Scientist: Our target is the molybdopterin synthase sulfur carrier subunit from Phlebotomus, possibly just one domain of it: MSDRVQVKVLFFAKCREIAGVSSVLYCVPPRVDRHLLVDEICDKFGFGNIRENLIVAINEQYCSAEAGGVLEIKEGDEIALIPPISGG

The starting binder is an antibody Fv, numbered sequentially along each chain: VH: QVQLEQSGAEVKKPGSSVKVSCKASGPTFSIYAYSWVRQAPGQGLEWMGRIVPLYNATNYAQKFQGRVTFTADKSTATSYMELRSLKSEDTAVYYCARDIEPGDAGGMGVWGLGTTVTVSS VL: DIVMTQSPLSLPVIPGEPASISCRSSQSLVHSDGNSYLDWYLQKPGQSPQLLIYLASNRFSGVPDRFSGSGSGTDFTLTISRVEAEDVGVYYCLQLDPGLQYTFGGGTKLEIK

Structure prediction before any mutation:
Amino acid sequence: MSDRVQVKVLFFAKCREIAGVSSVLYCVPPRVDRHLLVDEICDKFGFGNIRENLIVAINEQYCSAEAGGVLEIKEGDEIALIPPISGG
Amino acid sequence: QVQLEQSGAEVKKPGSSVKVSCKASGPTFSIYAYSWVRQAPGQGLEWMGRIVPLYNATNYAQKFQGRVTFTADKSTATSYMELRSLKSEDTAVYYCARDIEPGDAGGMGVWGLGTTVTVSS
Amino acid sequence: DIVMTQSPLSLPVIPGEPASISCRSSQSLVHSDGNSYLDWYLQKPGQSPQLLIYLASNRFSGVPDRFSGSGSGTDFTLTISRVEAEDVGVYYCLQLDPGLQYTFGGGTKLEIK
């Protein structure tokens, strides 16, 4: 299936600074591997140095990197990218 | 604008527990960090810890480790602080506060009005 | 834990005069991103605390520009260029350890003479 759905990608903290905007409308596959989705967004918006530990939520639901797997994404979903606390 | 609504004042006996609630208004709840801060009468502010409801991450101040538990209910946008084995020195106003932005620590920009907890025999 | 020391403990001022409050930490507050993780808060009489400054120098939205934060590492200063009567209250610094252990300073009470 080649259809893409439009979502709102939300950028916080360092992600917002790098992207230069707090959100963007973006088209993604309705079924996509979490790892591939994060890599695509990070490549698009220049998050290379922080991608490994990004916290990802869809509609305020945590998408654990350890759980992995295929995400189910619908038109109008909100995908939040939250960088971890830096330092330490 | 987000507001934090806290539960009402409590009078407790030594050795008991108290659970204070903090309900967040607004469209988003779980992605932010929520801290609990207390203030004994005539004293300064004391940070007790924080919770990120999104993935139930908690960090407790060392002083309260083992005596305090933070929880959150995403369905009601409410965070909770439970303090056990109460002593008279736990008499204080207990504030909840939310960070201004998810991610990096710092900047508790939204505060509840506080909940007075009085511990007396 | 990081110890935060504020000075002075009490600061009487005349309206229109500048005021300066110092906060010192027992360890550097600089994180790997180069920022110093230190906040300033004001608690007006009978009110909840309110955020003034975050990351040592960033003024929070709605805070008047007479408030400024400066410093890095272990020594930090909150400056009020011209004190107004509404600025009375107790000022607290807060450090934000990367291990997620936060510590308030002891407070500085600003009073009108």
């Amino acid at each position: 299936m080649s259809d893409r759905v439009q979502v709102k990608v939300l950028f916080f903290a360092k992600c917002r600074e790098i992207a230069g905007v707090s959100s963007v409308l973006y088209c993604v596959p309705p079924r996509v591997d979490r790892h591939l989705l994060v890599d695509e967004i990070c490549d698009k918006f220049g998050f290379g140095n922080i991608r490994e530990n990004l916290i990802v939520a869809i509609n305020e639901q945590y998408c654990s990197a350890e759980a992995g797997g295929v995400l189910e994404i619908k038109e109008g979903d909100e995908i939040a990218l939250i960088p971890p606390i830096s330092g330490g | 604008q987000v507001q934090l609504e806290q539960s009402g004042a409590e009078v407790k006996k030594p050795g008991s527990s108290v659970k204070v609630s903090c309900k967040a208004s607004g469209p988003t709840f779980s992605i932010y960090a929520y801290s609990w801060v207390r203030q004994a009468p005539g004293q300064g502010l004391e940070w007790m810890g924080r919770i990120v409801p999104l993935y139930n991450a908690t960090n407790y101040a060392q002083k309260f480790q083992g005596r305090v538990t933070f929880t959150a209910d995403k369905s009601t946008a409410t965070s909770y602080m439970e303090l056990r084995s109460l002593k008279s020195e736990d008499t204080a106003v207990y504030y909840c506060a939310r960070d201004i932005e998810p991610g990096d620590a710092g900047g508790m920009g939204v505060w509840g009005l506080g909940t007075t907890v009085t511990v007396s025999s | 834990d990081i110890v935060m020391t504020q000075s002075p403990l009490s600061l009487p001022v005349i309206p229109g005069e500048p005021a300066s409050i110092s906060c010192r930490s027992s360890q550097s507050l600089v994180h790997s991103d180069g920022n110093s993780y230190l906040d300033w808060y004001l608690q007006k009489p009978g009110q909840s605390p309110q955020l003034l400054i975050y990351l040592a120098s960033n003024r929070f939205s709605g805070v008047p520009d007479r408030f400024s934060g400066s410093g890095s590492g272990t020594d930090f200063t909150l400056t009020i260029s011209r004190v107004e009567a509404e600025d009375v209250g107790v000022y607290y610094c807060l450090q934000l350890d990367p291990g997620l252990q936060y510590t308030f300073g002891g407070g500085t009470k600003l009073e009108i003479k």

Where does it sit?

Colleague: On a strand surface that includes target Phe12, Ile55, Ala57 and Ile82, and on the neighboring loops and C-terminal tail. VH covers the strands, while VL meets the tail. Every structure and binding outcome we discuss is computed, not measured.

Scientist: What happens with arginine in place of VH Thr28?

Colleague: The threonine only grazes target Glu60. With arginine, predicted affinity rises, making this the best design so far. Arg28 lies against target Leu10 and forms a salt bridge with Glu78. These gains probably outweigh the nearby positive charge of target Lys8 and the loss of hydrogen bonds from neighboring VH residues to Glu60.

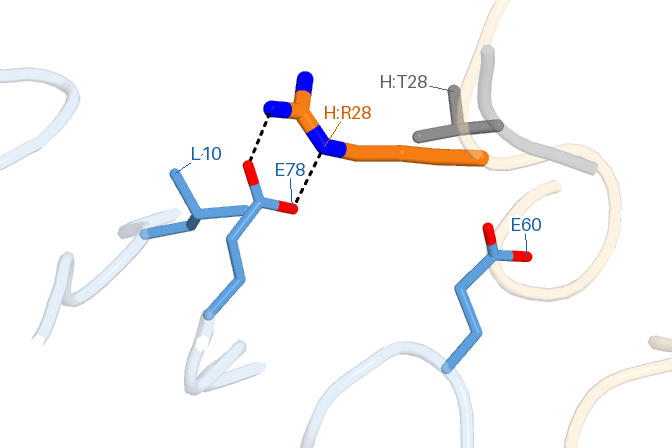
Arginine (orange) in place of VH Thr28 (gray), with target Leu10, Glu60 and Glu78 in blue. Each close-up shows one of several predicted models, with close polar atoms joined by dashes; some don't hold up in repeat predictions, and the text doesn't count them.

Scientist: And lysine in place of VH Gly103?

Colleague: The glycine lightly touches target Ala13 and the stretch from Ile82 to Ile85. Predicted affinity falls sharply, so glycine stays. The variant cannot be placed reliably, but a long, charged chain may not fit this close, nonpolar spot.

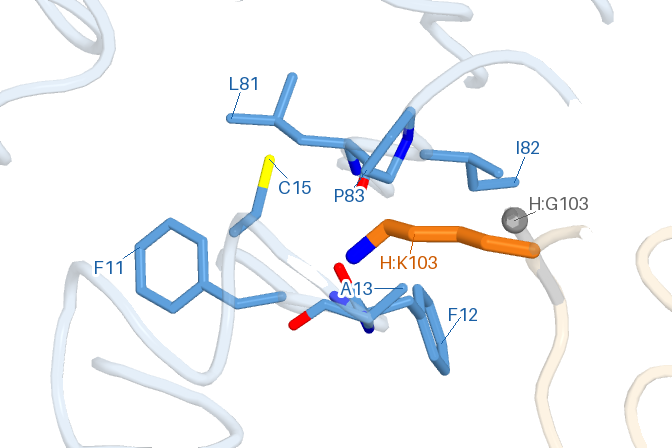
Lysine in place of VH Gly103, overlaid on the earlier pose near target Phe12, Ala13 and Ile82.

Scientist: What about lysine in place of VL His31?

Colleague: The histidine rests on target Ser86. The mutation is predicted to be neutral and is not kept. Lysine meets target Gly88 instead, apparently an even trade along the tail.

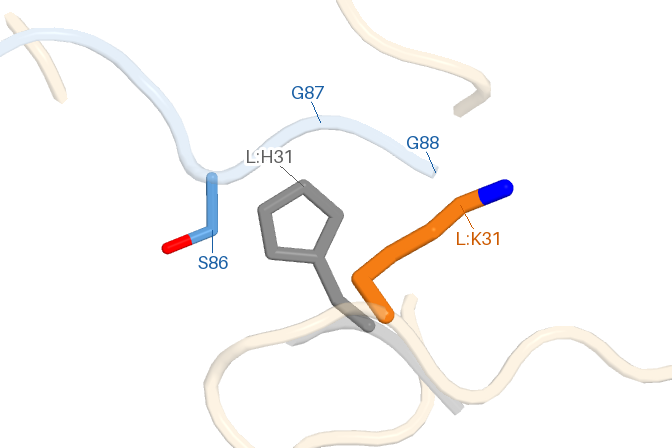
Lysine in place of VL His31, with target Ser86, Gly87 and Gly88.

Scientist: How does threonine fare in place of VH Asp104?

Colleague: The aspartate just brushes target Ala13 and Ile85. This variant is predicted to bind more tightly and becomes the best design so far. Threonine itself only grazes Ile85, so contacts don't explain the gain. Removing a charge beside nonpolar residues may help.

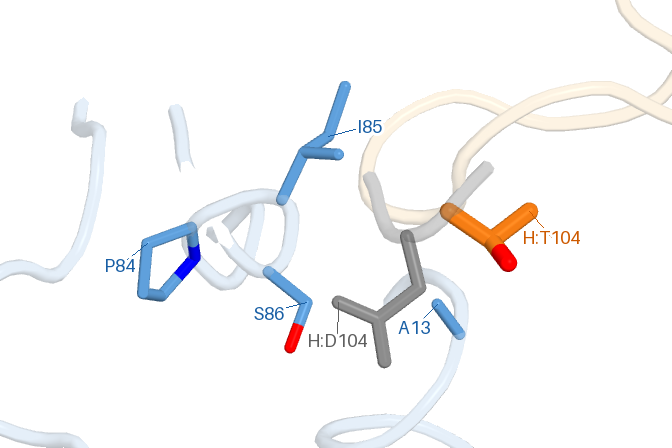
Threonine in place of VH Asp104, with target Ala13 and Ile85.

Scientist: Suppose we put serine in place of VH Arg28?

Colleague: That arginine engages target Leu10 and Glu78. Serine scores below it, so arginine remains. The serine backbone hydrogen-bonds to target Glu60, and the bonds from VH Ser30 rearrange. Like threonine, serine seems too short to reach Leu10, and it cannot form the salt bridge.

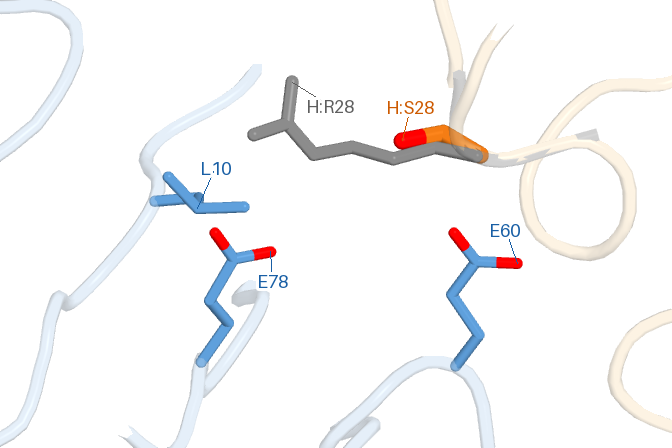
Serine in place of VH Arg28, with target Leu10, Glu60 and Glu78.

Scientist: And arginine in place of VH Ile31?

Colleague: The isoleucine sits against target Phe12 and Ile82. The mutation is computed to be strongly unfavorable and is dropped. No dependable pose emerges, though burying a charge on that hydrophobic patch would likely be costly.

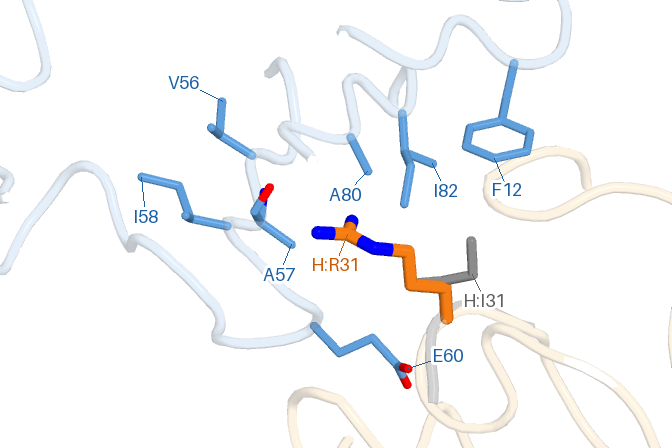
Arginine in place of VH Ile31, overlaid on the earlier pose near target Phe12, Glu60 and Ile82.

Scientist: What does threonine do in place of VH Leu54?

Colleague: The leucine nestles among target Ala57, Glu60 and Tyr62. The variant is predicted to bind much more weakly, so leucine stays. Threonine keeps only Tyr62, and although the VH Phe29 backbone regains a hydrogen bond to target Glu60, that probably cannot replace the lost packing.

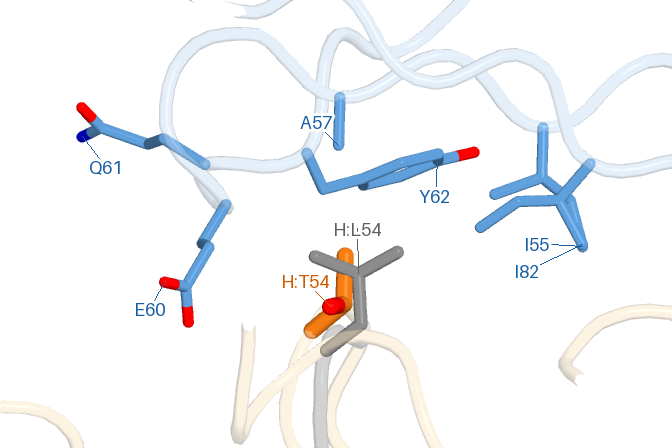
Threonine in place of VH Leu54, with target Ala57, Glu60 and Tyr62.

Scientist: How about leucine in place of VH Gly103?

Colleague: Glycine, again, only skims target Ala13 and Ile82 through Ile85. Leucine scores far below it and is set aside. It contacts target Ile55 and Ile82 and makes a backbone hydrogen bond with Ile85, but VH Tyr55 loses target Ile55, and VH Glu101 loses target Phe12. As with lysine, added bulk may disrupt the surrounding fit.

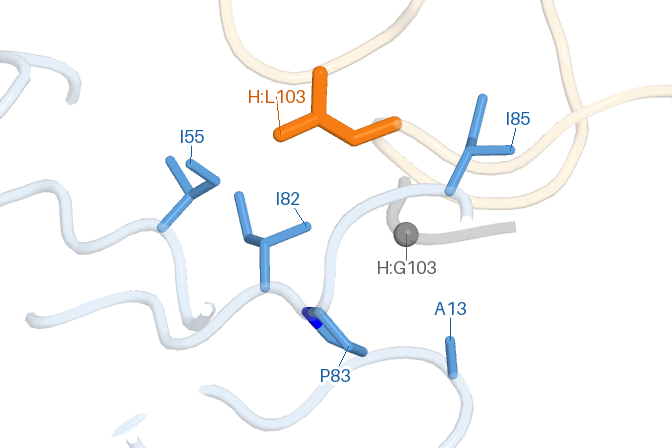
Leucine in place of VH Gly103, with target Ile55, Ile82 and Ile85.

Scientist: And leucine in place of VH Ile31?

Colleague: Isoleucine contacts target Phe12 and Ile82. The swap is predicted to be beneficial and joins the best design so far. Leucine keeps both contacts and adds target Glu60. Unlike arginine, it preserves the hydrophobic character, and its different branching probably fits better.

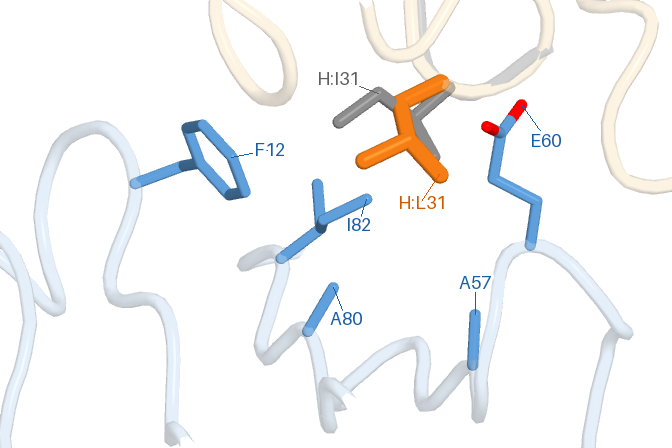
Leucine in place of VH Ile31, with target Phe12, Glu60 and Ile82.

Scientist: What about serine in place of VH Leu54?

Colleague: Leucine spans target Ala57, Glu60 and Tyr62. With serine, predicted affinity falls steeply, and the mutation is discarded. Serine touches Tyr62 and hydrogen-bonds to the Glu60 backbone, but VH Leu31 loses target Ile82 and VH Glu101 loses target Phe12. A small polar residue here seems to loosen the wider interface.

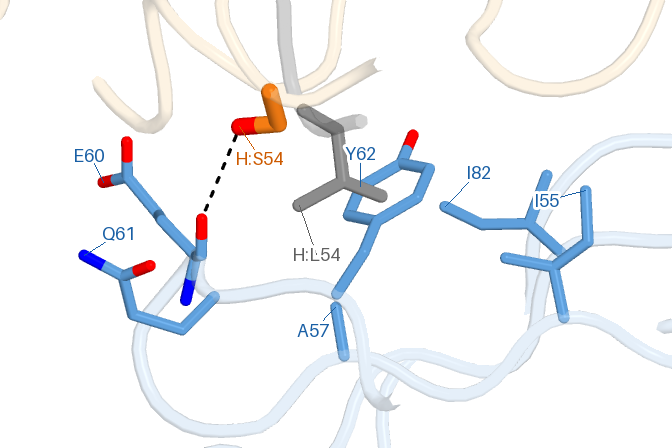
Serine in place of VH Leu54, with target Ala57, Glu60 and Tyr62.

Scientist: What comes of isoleucine in place of VH Pro102?

Colleague: Proline lies against target Phe12 and Ile82. The mutation is predicted to be highly deleterious, so proline remains. Isoleucine touches the same pair, yet VH Leu31 loses Ile82, and VH Arg28 trades target Leu10 for Glu60. Proline's compact, rigid ring may hold a loop shape that lets the other contacts form.

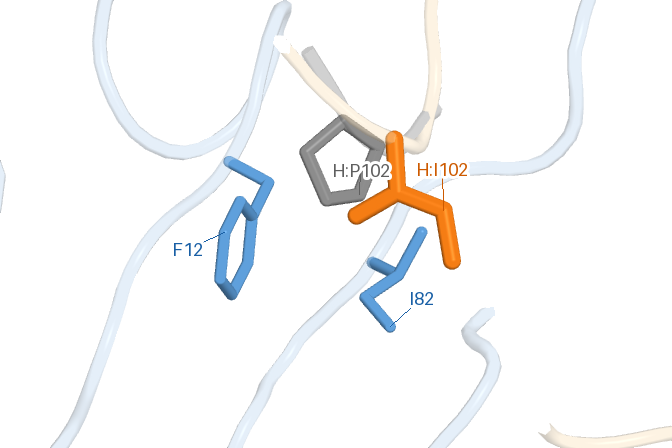
Isoleucine in place of VH Pro102, with target Phe12 and Ile82.

Scientist: And glycine in place of VH Leu54?

Colleague: That removes the side chain touching target Ala57, Glu60 and Tyr62. The variant scores far below the best design so far and is not kept. New backbone hydrogen bonds reach target Gln61 and Tyr62, but the same Ile82 and Phe12 contacts vanish as with serine. Hydrogen bonds apparently cannot substitute for nonpolar bulk here.

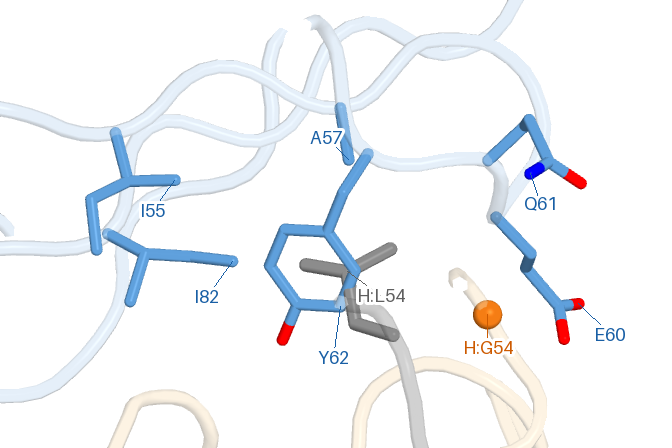
Glycine in place of VH Leu54, with target Ala57, Gln61 and Tyr62.

Scientist: How does lysine do in place of VH Leu54?

Colleague: Compared with leucine on target Ala57, Glu60 and Tyr62, lysine is predicted to bind far more weakly, so leucine is retained. There is no trustworthy pose to inspect. Lysine offers length, but its charge and unbranched shape probably suit this spot poorly.

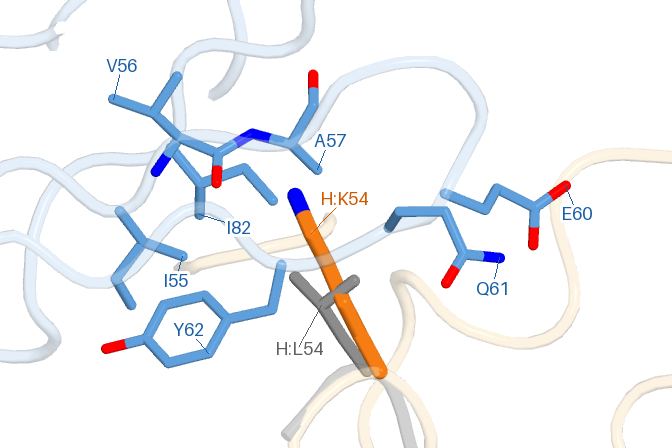
Lysine in place of VH Leu54, overlaid on the earlier pose near target Ala57, Glu60 and Tyr62.

Scientist: What about phenylalanine in place of VL Tyr37?

Colleague: Tyrosine makes glancing contact with target Ser86. Predicted affinity is about the same, and tyrosine stays. Phenylalanine has no consistent target contact, suggesting the hydroxyl contributes little.

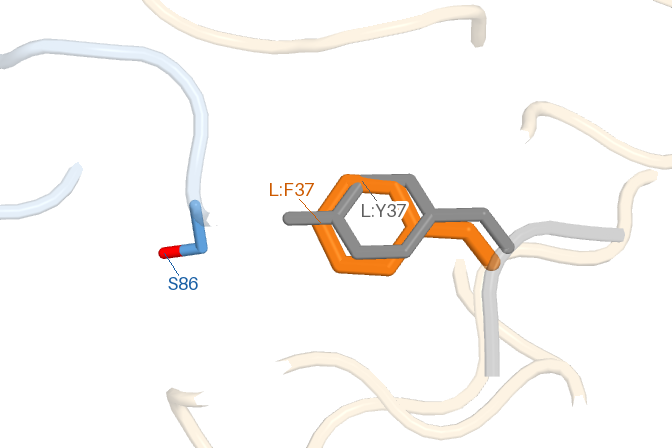
Phenylalanine in place of VL Tyr37, with target Ser86.

Scientist: And threonine in place of VL Ser32?

Colleague: In the best design so far, this serine just brushes target Ser86 and Gly88. The mutation is computed to be neutral and is left out. Threonine grazes Ser86 and Gly87, so its extra methyl seems to find little to hold.

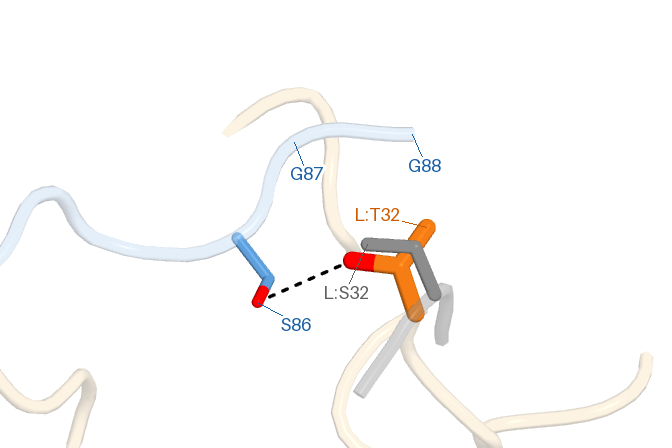
Threonine in place of VL Ser32, with target Ser86, Gly87 and Gly88.

Scientist: What happens with asparagine in place of VL Asp97?

Colleague: The aspartate has no stable contact with the target. The variant scores about level and is not carried forward. Asparagine makes none either, which probably explains why losing the charge matters little.

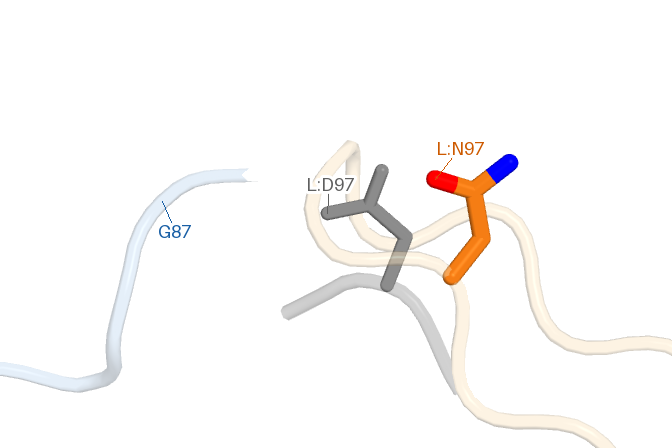
Asparagine in place of VL Asp97, with target Gly87.

Scientist: Which design is best overall?

Colleague: The one with VH Arg28, Leu31 and Thr104. It has a confidently modelled interface and is predicted to bind much more tightly than the start: VH: QVQLEQSGAEVKKPGSSVKVSCKASGPRFSLYAYSWVRQAPGQGLEWMGRIVPLYNATNYAQKFQGRVTFTADKSTATSYMELRSLKSEDTAVYYCARDIEPGTAGGMGVWGLGTTVTVSS VL: DIVMTQSPLSLPVIPGEPASISCRSSQSLVHSDGNSYLDWYLQKPGQSPQLLIYLASNRFSGVPDRFSGSGSGTDFTLTISRVEAEDVGVYYCLQLDPGLQYTFGGGTKLEIK

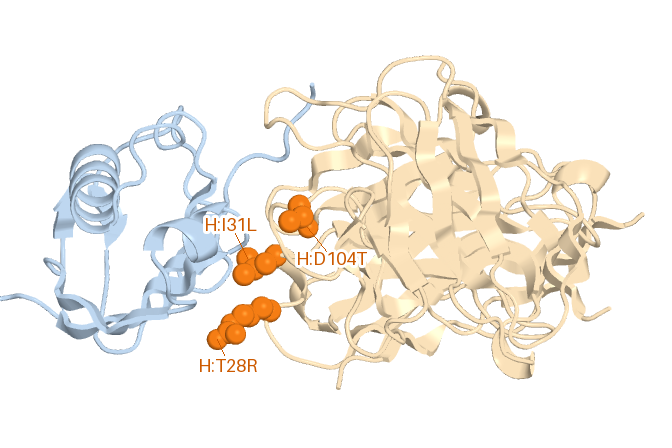
The whole final complex, with the target pale blue, the binder pale orange and the changed side chains as orange spheres.

Scientist: So what does this target want from a binder?

Colleague: The predictions favor closely fitted hydrophobic side chains from VH: Leu31 and Pro102 on target Phe12 and Ile82, Leu54 on target Ala57, Glu60 and Tyr62, and Tyr55 on target Ile55 and Tyr62.

Around that core, they favor complementary polar groups. VH Arg28 pairs with target Glu78, VH Glu101 with target Arg16, and VH Ser30 with target Glu60, though the roles of VH Ser30, Tyr55 and Glu101 rest on modelled contacts alone. They also prefer glycine at VH 103 and threonine over aspartate at VH 104.

They argue against positive charge at VH 31 or 54, shrinking VH 28 or 54, adding bulk at VH 103, and exchanging VH Pro102 for isoleucine. The VL mutations tried make little predicted difference. A new contact is worth judging by what it displaces elsewhere.